# Substitutions at a nanobody interface with a bacterial phosphatase-family protein

An exposed leucine, on a strand near the target's C-terminus, lay beneath a cluster of nanobody side chains in the starting model. The target was an endonuclease/exonuclease/phosphatase family protein from Pseudonocardiaceae, possibly a single domain of it. Nothing was measured experimentally: all structures and binding effects were computational predictions.

Target: ARMVTWVRFADRRTGAELVVLNTHFDDQSDNARLRSAQLVRDRINGFTPGLAVVLTGDFNAPAERSATYDTLVTGAGLTDSWLAAAHRRTPRYTTWHDYRPLRENGRRIDWILTRGPVTVRAAAINTFTRDGQFPSDHLPVQALITVG

Starting nanobody: QVQLQESGGGLVQAGGSLRLSCAASERTDSIGTMGWFRQGPGKEREFAAAIIWSGGITYYADSVKGRFTISRDNDKNTVYLQMNSLKPDDTAVYYCAAIRDLILGINGFPDFFDYWGQGTQVTVSS

The predicted pose of the binder on its target:
Amino acid sequence: ARMVTWVRFADRRTGAELVVLNTHFDDQSDNARLRSAQLVRDRINGFTPGLAVVLTGDFNAPAERSATYDTLVTGAGLTDSWLAAAHRRTPRYTTWHDYRPLRENGRRIDWILTRGPVTVRAAAINTFTRDGQFPSDHLPVQALITVG
Amino acid sequence: QVQLQESGGGLVQAGGSLRLSCAASERTDSIGTMGWFRQGPGKEREFAAAIIWSGGITYYADSVKGRFTISRDNDKNTVYLQMNSLKPDDTAVYYCAAIRDLILGINGFPDFFDYWGQGTQVTVSS
């Protein structure tokens, strides 16, 4: 991975511990992305069983249809929050829009993945604009979760 | 039911600073995420900043990043928004919002937040 940052903390309401990892995979090489996924998988598989884990980032690979995704979802036992959410609050927008008109049902390359005692109550792909302009060439992906 | 009360709004010249406060009626250990939204004249309500209470993870809208800082005081059940280098475009009613659950990857849908304050006006003169 180009960069993986992480923080560990406890949900004060329930006492449940949570690790949140954020990463950004290579935008040009499928092989580099796959190697990054393998490293992140191995890191996550080294965590104590039952620990709540959230992995977020720009993976630069399509959800559901890439070796990168399969390595993380199948190989690390991660759940795709968009698919698992009880309520999806927006259409399934393509997450990289490059400041062009939004498209639906294309590639999702930005993901929130979870493992352990995490319930995904809602998910969204946010289309906020300010004065008609998107603040980024990617739409933010969001999840509302309960840990514990 | 959580009640939220904002304070600290007012009139300030461009380049100035204000600190907003939002006091919550419940202990902060029962609230997972708090944040600030704002609504300028003729505009839709938009995300400004949020904090996950337990871990202190913060999120900022691009329009305020580097100028605004969200923080919390556990003892006072209060979240703060320190607003520096204010611009006329920051003129808005600022709303405090909260939810008991965690919101990840936020760049703010208001729909995720369950509890809202009444708002406090910030006016930045040119």
């Amino acid at each position: 991975a180009r960069m993986v940052t992480w923080v560990r903390f406890a949900d004060r309401r329930t006492g449940a511990e949570l690790v949140v990892l954020n990463t950004h995979f290579d935008d040009q090489s499928d092989n580099a992305r796959l190697r990054s996924a393998q490293l992140v998988r191995d890191r996550i598989n080294g965590f104590t069983p039952g620990l709540a884990v959230v992995l977020t980032g720009d993976f630069n690979a399509p959800a559901e249809r890439s070796a990168t995704y399969d390595t993380l979802v199948t190989g690390a036992g991660l759940t795709d929050s968009w698919l698992a959410a009880a309520h999806r609050r927006t259409p399934r927008y393509t997450t990289w829009h490059d400041y062009r008109p939004l498209r639906e049902n294309g590639r999702r390359i930005d993901w929130i993945l979870t493992r352990g005692p995490v319930t995904v109550r809602a998910a969204a792909i946010n289309t906020f604009t300010r004065d008609g302009q998107f603040p980024s060439d990617h739409l933010p992906v969001q999840a509302l979760i309960t840990v514990g | 039911q959580v009640q939220l009360q904002e304070s600290g709004g007012g009139l300030v010249q461009a380049g100035g600073s204000l600190r907003l406060s939002c006091a919550a009626s419940e202990r902060t250990d029962s609230i997972g995420t708090m944040g600030w939204f704002r609504q300028g004249p003729g505009k839709e309500r938009e995300f400004a900043a949020a904090i996950i209470w337990s871990g202190g993870i913060t999120y900022y809208a691009d329009s305020v990043k580097g100028r605004f800082t969200i923080s919390r005081d556990n003892d006072k059940n209060t979240v703060y928004l320190q607003m520096n280098s204010l611009k006329p475009d920051d003129t808005a009613v600022y709303y405090c919002a909260a939810i008991r659950d965690l919101i990840l990857g936020i760049n703010g849908f208001p729909d995720f937040f369950d509890y809202w304050g009444q708002g406090t006006q910030v006016t930045v003169s040119s």

Numbering runs sequentially along each chain, without an antibody scheme. The binder's CDR3 ran along target residues 142–146, including that leucine, L144. CDR2 covered target F9, and CDR1 approached target R13. Each mutant was made from, and compared with, the best design so far, called the parent sequence.

## N107→R

Binder N107, in CDR3, rested on target P140 and made a hydrogen bond involving backbone with target N126. Arginine lowered predicted affinity sharply, and the mutant could not be placed reliably. A long, charged side chain probably fitted poorly where a compact amide had sat.

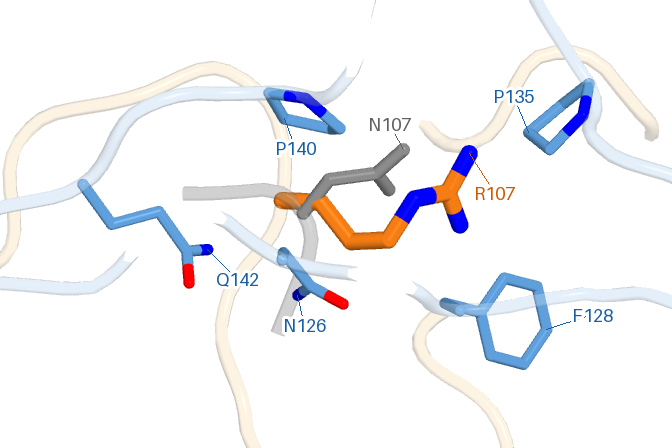
N107→R near target N126 and P140, with the old side chain gray, the new one orange and target residues blue. Each close-up shows one of several predicted models, with close polar atoms joined by dashes; some don't hold up in repeat predictions, and the text doesn't count them.

## D101→V

CDR3's D101 formed salt bridges with target R13 and R121 and a hydrogen bond with target T146. With valine, predicted affinity was much lower and no dependable complex emerged. Valine can neither pair with arginine nor hydrogen-bond through its side chain, which likely explained the loss.

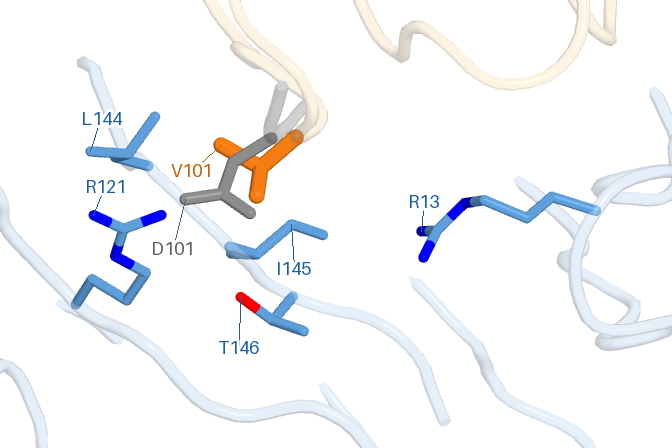
D101→V beside target R13, R121 and T146.

## I52→T, G55→N, I103→V and G105→N

In CDR2, I52 lay against target F9, which G55 only grazed. In CDR3, I103 contacted target L144, while G105 skimmed target V141 and Q142. Predicted affinity fell steeply, leaving the binding geometry uncertain. Trimming the isoleucines may have cost hydrophobic contact, and replacing the glycines may have strained the loops, but these effects could not be separated.

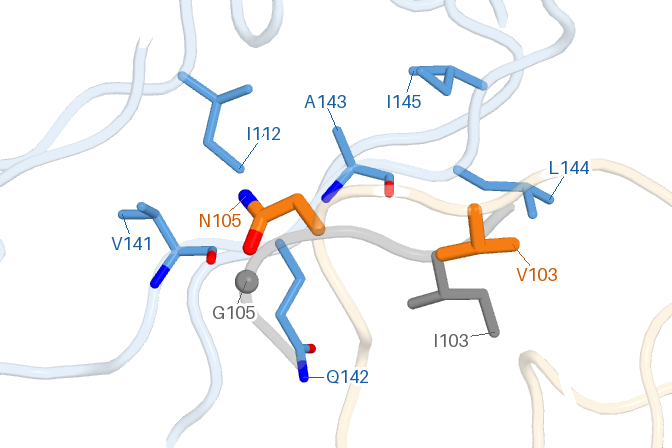
G105→N and I103→V overlaid on the parent's pose, near target V141, Q142 and L144.

## W53→A, S54→N, F109→H and F112→K

Binder W53 leaned on target R12, and S54 touched target F9 and R12 while hydrogen-bonding to the backbone of A10 and R12. In CDR3, F109 covered target T90, A124 and N126, and F112 covered target R89, A122 and L144. This mutant had far lower predicted affinity and no convincing pose. Lost aromatic surface was a plausible cause, as was a lysine next to target R89.

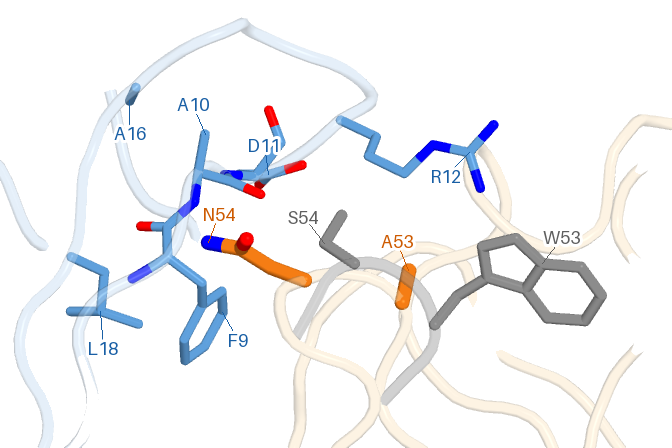
S54→N and W53→A overlaid on the parent's pose, near target F9, A10 and R12.

## S54→Y, D101→Y, L102→A and F109→N

These substitutions replaced the serine by target F9, the aspartate between target R13 and R121, the phenylalanine over target A124, and L102, which met target I145 through both side chain and backbone. Predicted affinity dropped heavily, with no trustworthy complex. Losing the charge at binder 101 again may have sufficed, although the other changes could have contributed.

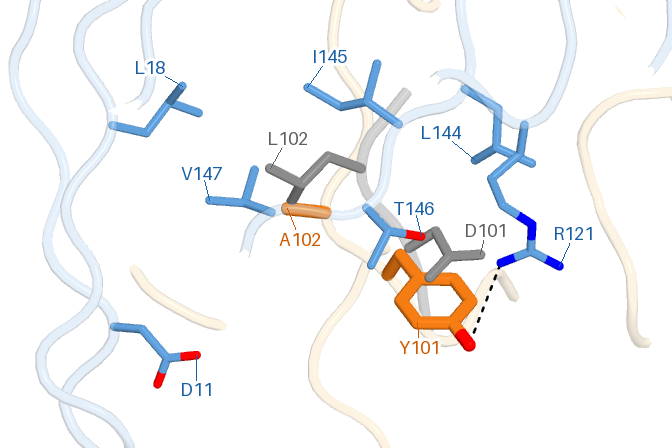
D101→Y and L102→A near target R121, I145 and T146.

## S30→E, S54→R, G105→M and F109→H

Binder S30 in CDR1 brushed target R13, and G105 brushed target V141 and Q142. S54 bonded to the target backbone at A10 and R12, while F109 lay over target T90, A124 and N126. The combination gave much lower predicted affinity and an unresolved placement. Large side chains at positions 54 and 105 might have crowded the interface, though neither was tested alone.

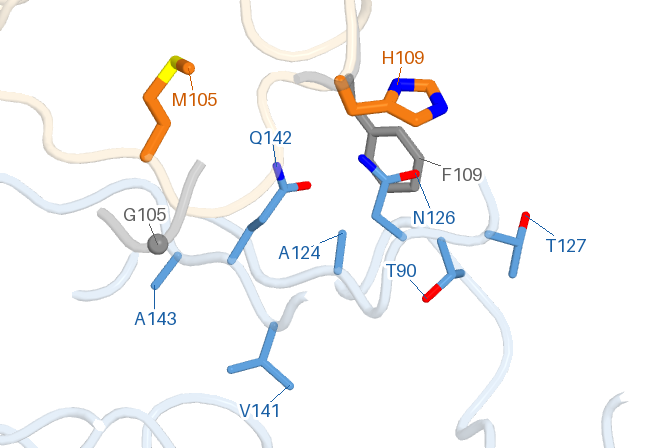
F109→H and G105→M overlaid on the parent's pose, near target T90, A124, N126 and Q142.

## G55→N

Here the CDR2 glycine at the edge of target F9 was replaced by itself. Predicted affinity was far lower, and the pose became unreliable. Its faint contact did not explain this; perhaps the turn needed glycine's flexibility or small size. This substitution alone could have accounted for the earlier result with I52→T, G55→N, I103→V and G105→N.

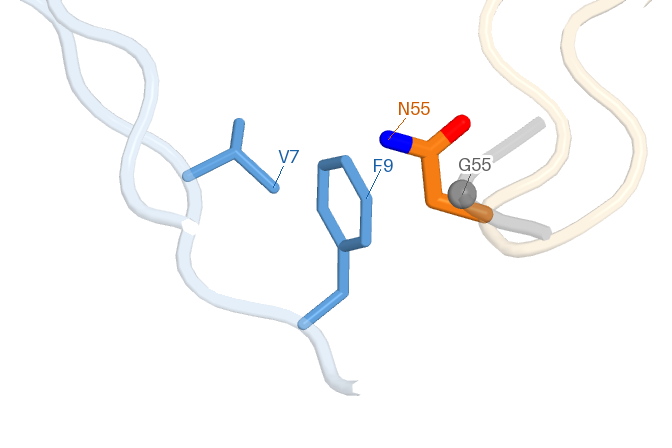
G55→N beside target V7 and F9.

## D29→E

CDR1's D29 shared a backbone-to-backbone hydrogen bond with target R13. Glutamate raised predicted affinity, and this mutant became the parent sequence. E29 lacked that bond and only grazed target R12 and R13, so the contacts offered no clear explanation. A longer acidic side chain may have suited the positive charge nearby.

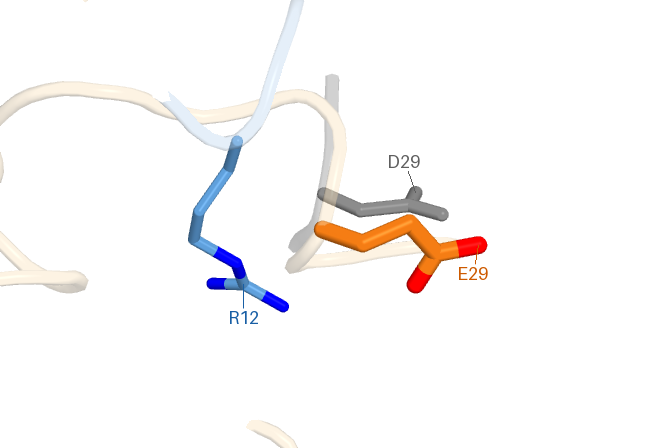
D29→E next to target R12.

## F112→S

The binder's F112 ring now spanned target R89, A122, Q142 and L144. Serine brought a large fall in predicted affinity, with no well-defined complex. A small hydroxyl side chain presumably left uncovered the nonpolar surface that the ring had buried.

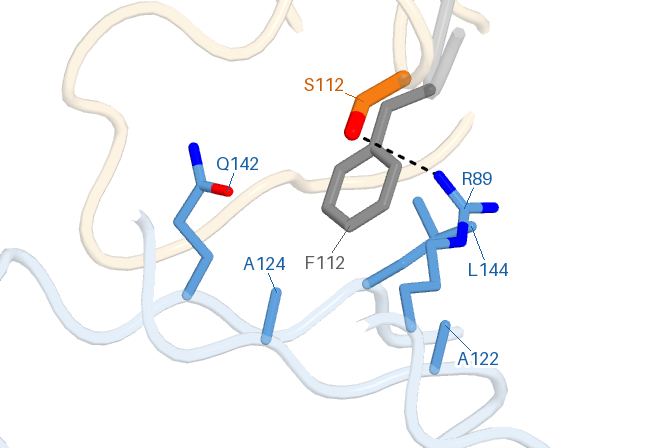
F112→S near target R89, A122, Q142 and L144.

## D101→H, L104→V, D111→Q and F112→L

Within CDR3, D101 paired with target R13 and R121, and D111 with target R89. L104 nestled against target V54 and I145 and bonded backbone-to-backbone with target A143, while F112 covered target A122 and L144. Predicted affinity was greatly reduced, and no reliable pose remained. The mutant gave up both acidic residues and an aromatic ring, any of which might have mattered.

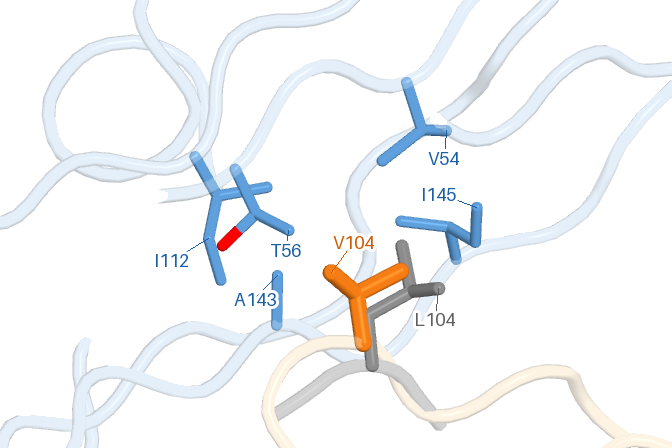
L104→V among target V54, I112, A143 and I145.

## W53→L

CDR2's W53 rested against target R12. Predicted affinity was higher with leucine, which was carried forward. L53 made only glancing contact with R12, so added packing did not explain the gain. The smaller side chain may have let the loop settle more comfortably.

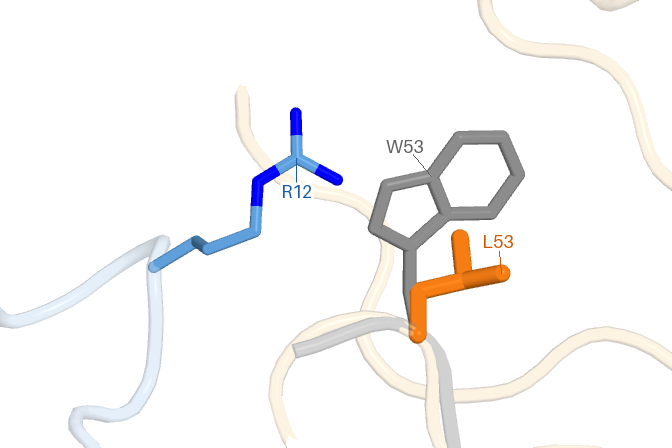
W53→L beside target R12.

## D101→E, L102→I, L104→I and I106→N

Binder D101 engaged target R13, R121, L144 and T146. L102 and L104 paired through their backbones with target I145 and A143, their side chains touching I145 and, for L104, target V54. I106 made a backbone-mediated hydrogen bond with target Q142. Together the substitutions gave higher predicted affinity and defined the next parent sequence.

E101 kept the R121 salt bridge and lay against L144 and T146, but lost the R13 salt bridge and the T146 hydrogen bond. The backbone bonds persisted, and I104 also reached target I112. Isoleucine favors extended backbones and may have stabilized the strand pairing, although no single substitution could be credited.

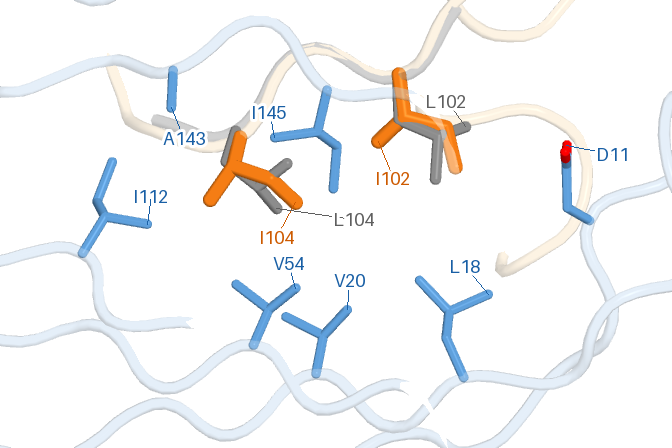
L104→I and L102→I near target V54, I112, A143 and I145.

## L53→W

Binder L53 had no consistent target contact by this point, and this mutant restored the original tryptophan. Predicted affinity was lower, so leucine stayed. W53 scarcely reached target R12. Elsewhere, binder E101 and D111 gained contacts with target I145 and R89, while binder D62 and F112 lost theirs with target P135 and L144. The bulky ring may have shifted the binder slightly, consistent with the earlier preference for leucine.

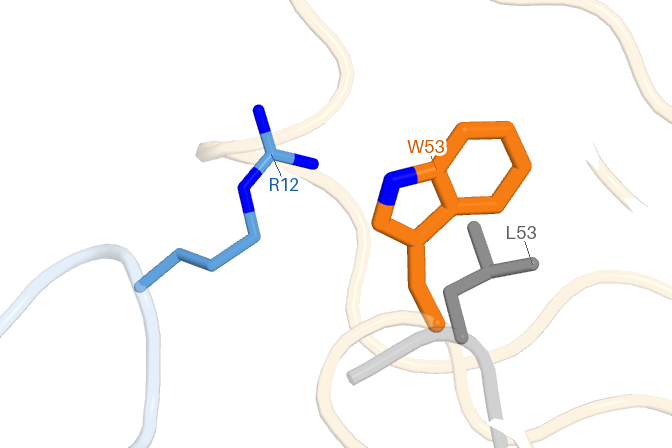
L53→W next to target R12.

## I99→V

I99, near the start of CDR3, sat against target L144. Shortening it to valine yielded higher predicted affinity and a new parent sequence. V99 still touched L144, and further contacts appeared: binder E101 with target I145, F109 with target T90, and F112 with target A143. Removing a little bulk probably let CDR3 sit closer.

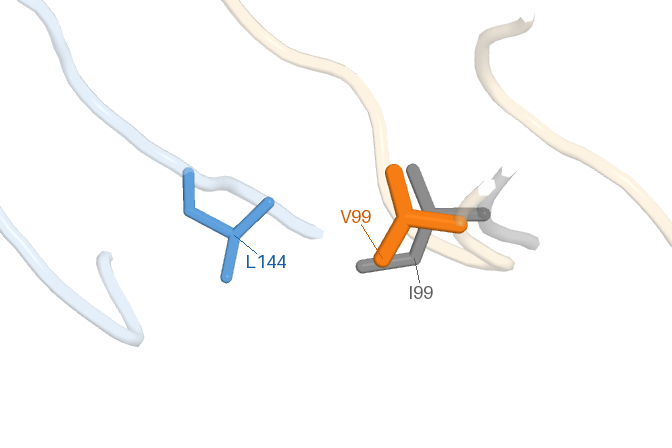
I99→V against target L144.

## T28→A, S54→E, R100→H and I102→R

Binder T28 grazed target R12, while S54 contacted target F9, D11 and R12 and bonded to R12's backbone. R100 had a backbone-mediated hydrogen bond with target R13, and I102 lay along target I145. Predicted affinity was much lower, and the complex could not be modelled with confidence. Glutamate near target D11 and arginine on a hydrophobic surface were both plausible mismatches.

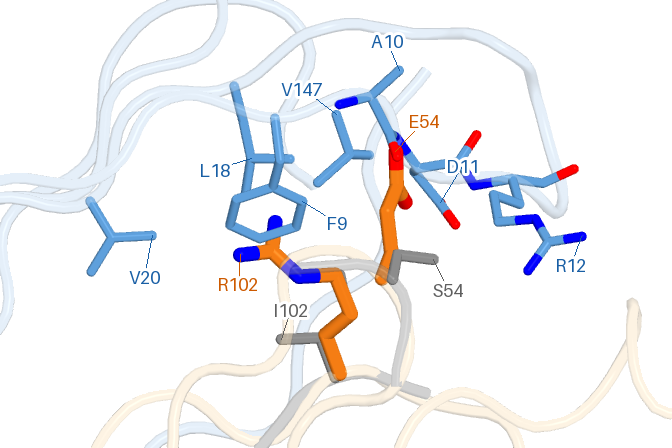
I102→R and S54→E overlaid on the parent's pose, near target F9, D11, R12 and L18.

## I104→V

Binder I104 occupied a hydrophobic patch formed by target V20, V54, I112 and I145. Valine left predicted affinity essentially unchanged, and the parent sequence was retained. V104 lost V20 but touched target A143 and kept its backbone bond there. Binder N106 switched its hydrogen bond from target Q142 to V141, and binder D62 and S63 lost their framework contacts. The patch apparently tolerated either branched residue, suggesting that valine was not the main problem in the earlier mutant containing L104→V.

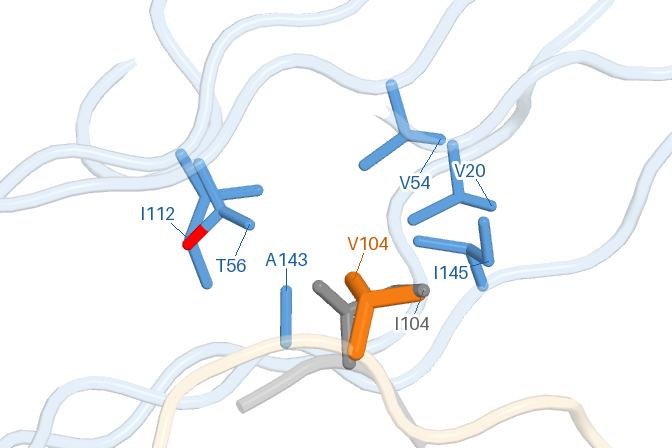
I104→V among target V20, V54, I112 and I145.

## F112→H

Binder F112 by now contacted target R89, A122–A124 and Q142–L144. With histidine, predicted affinity was lower, and phenylalanine was kept. H112 held on to only A122 and L144. As with serine, a smaller, more polar side chain seemed to cover this surface less well, although histidine's ring preserved part of the contact.

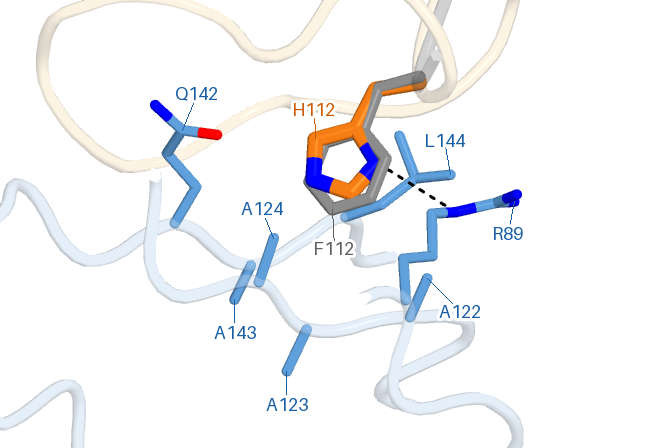
F112→H near target R89, A122 and L144.

## S30→E, S54→R, V99→I and F109→M

Binder S30 skimmed target R13, S54 fitted against target F9, D11 and R12, and V99 touched target L144. F109 covered target R89, T90, A124 and N126. Predicted affinity fell a long way, and the mutant was set aside.

E30 found no steady partner, and R54 moved to target D11 and V147 without the backbone hydrogen bond. I99 retained L144, whereas M109 retained only T90 and N126. Binder I52 lost target F9, and binder E29 lost the salt bridge it had by then formed with target R12. Arginine may have displaced CDR2, but the reversal at 99 and the lost ring at 109 could also have contributed.

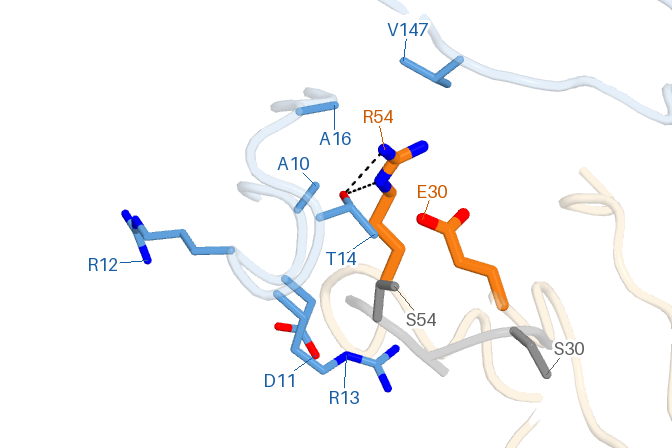
S54→R and S30→E near target D11, R12, R13 and V147.

## The resulting design and what the target favored

The best design carried D29→E, W53→L, I99→V, D101→E, L102→I, L104→I and I106→N. Its predicted affinity was far higher than that of the starting nanobody, and its interface was modelled with confidence.

Final nanobody: QVQLQESGGGLVQAGGSLRLSCAASERTESIGTMGWFRQGPGKEREFAAAIILSGGITYYADSVKGRFTISRDNDKNTVYLQMNSLKPDDTAVYYCAAVREIIIGNNGFPDFFDYWGQGTQVTVSS

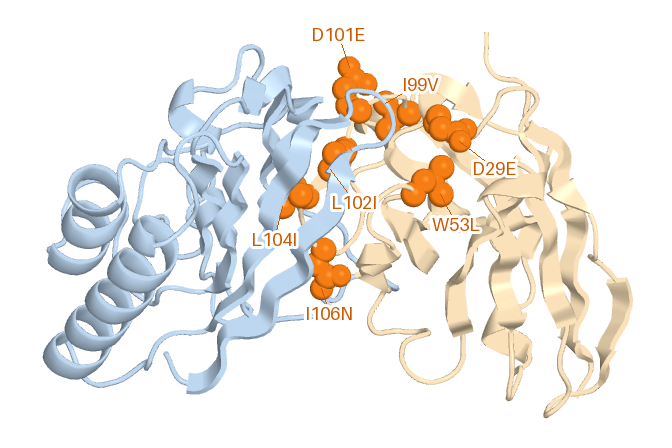
The whole final complex, with the target pale blue, the binder pale orange and side chains that differ from the start as orange spheres.

The predictions favored a CDR3 paired backbone-to-backbone with target A143 and I145, carrying branched hydrophobic side chains at binder positions 102–104. Around target L144, they preferred valine to isoleucine at 99 and phenylalanine to serine or histidine at 112. They also favored acidic residues facing the target's arginines: aspartate or glutamate at 101 for R121, and glutamate at 29 for R12.

Near target F9 and R12, the preferred CDR2 had leucine at 53 and glycine at 55. Every mutant that replaced S54 or F109 had much lower predicted affinity, though each carried other substitutions too. The clearest changes to avoid, according to the predictions, were removing the charge at 101, putting a small or polar residue at 112, and introducing tryptophan at 53, asparagine at 55 or arginine at 107.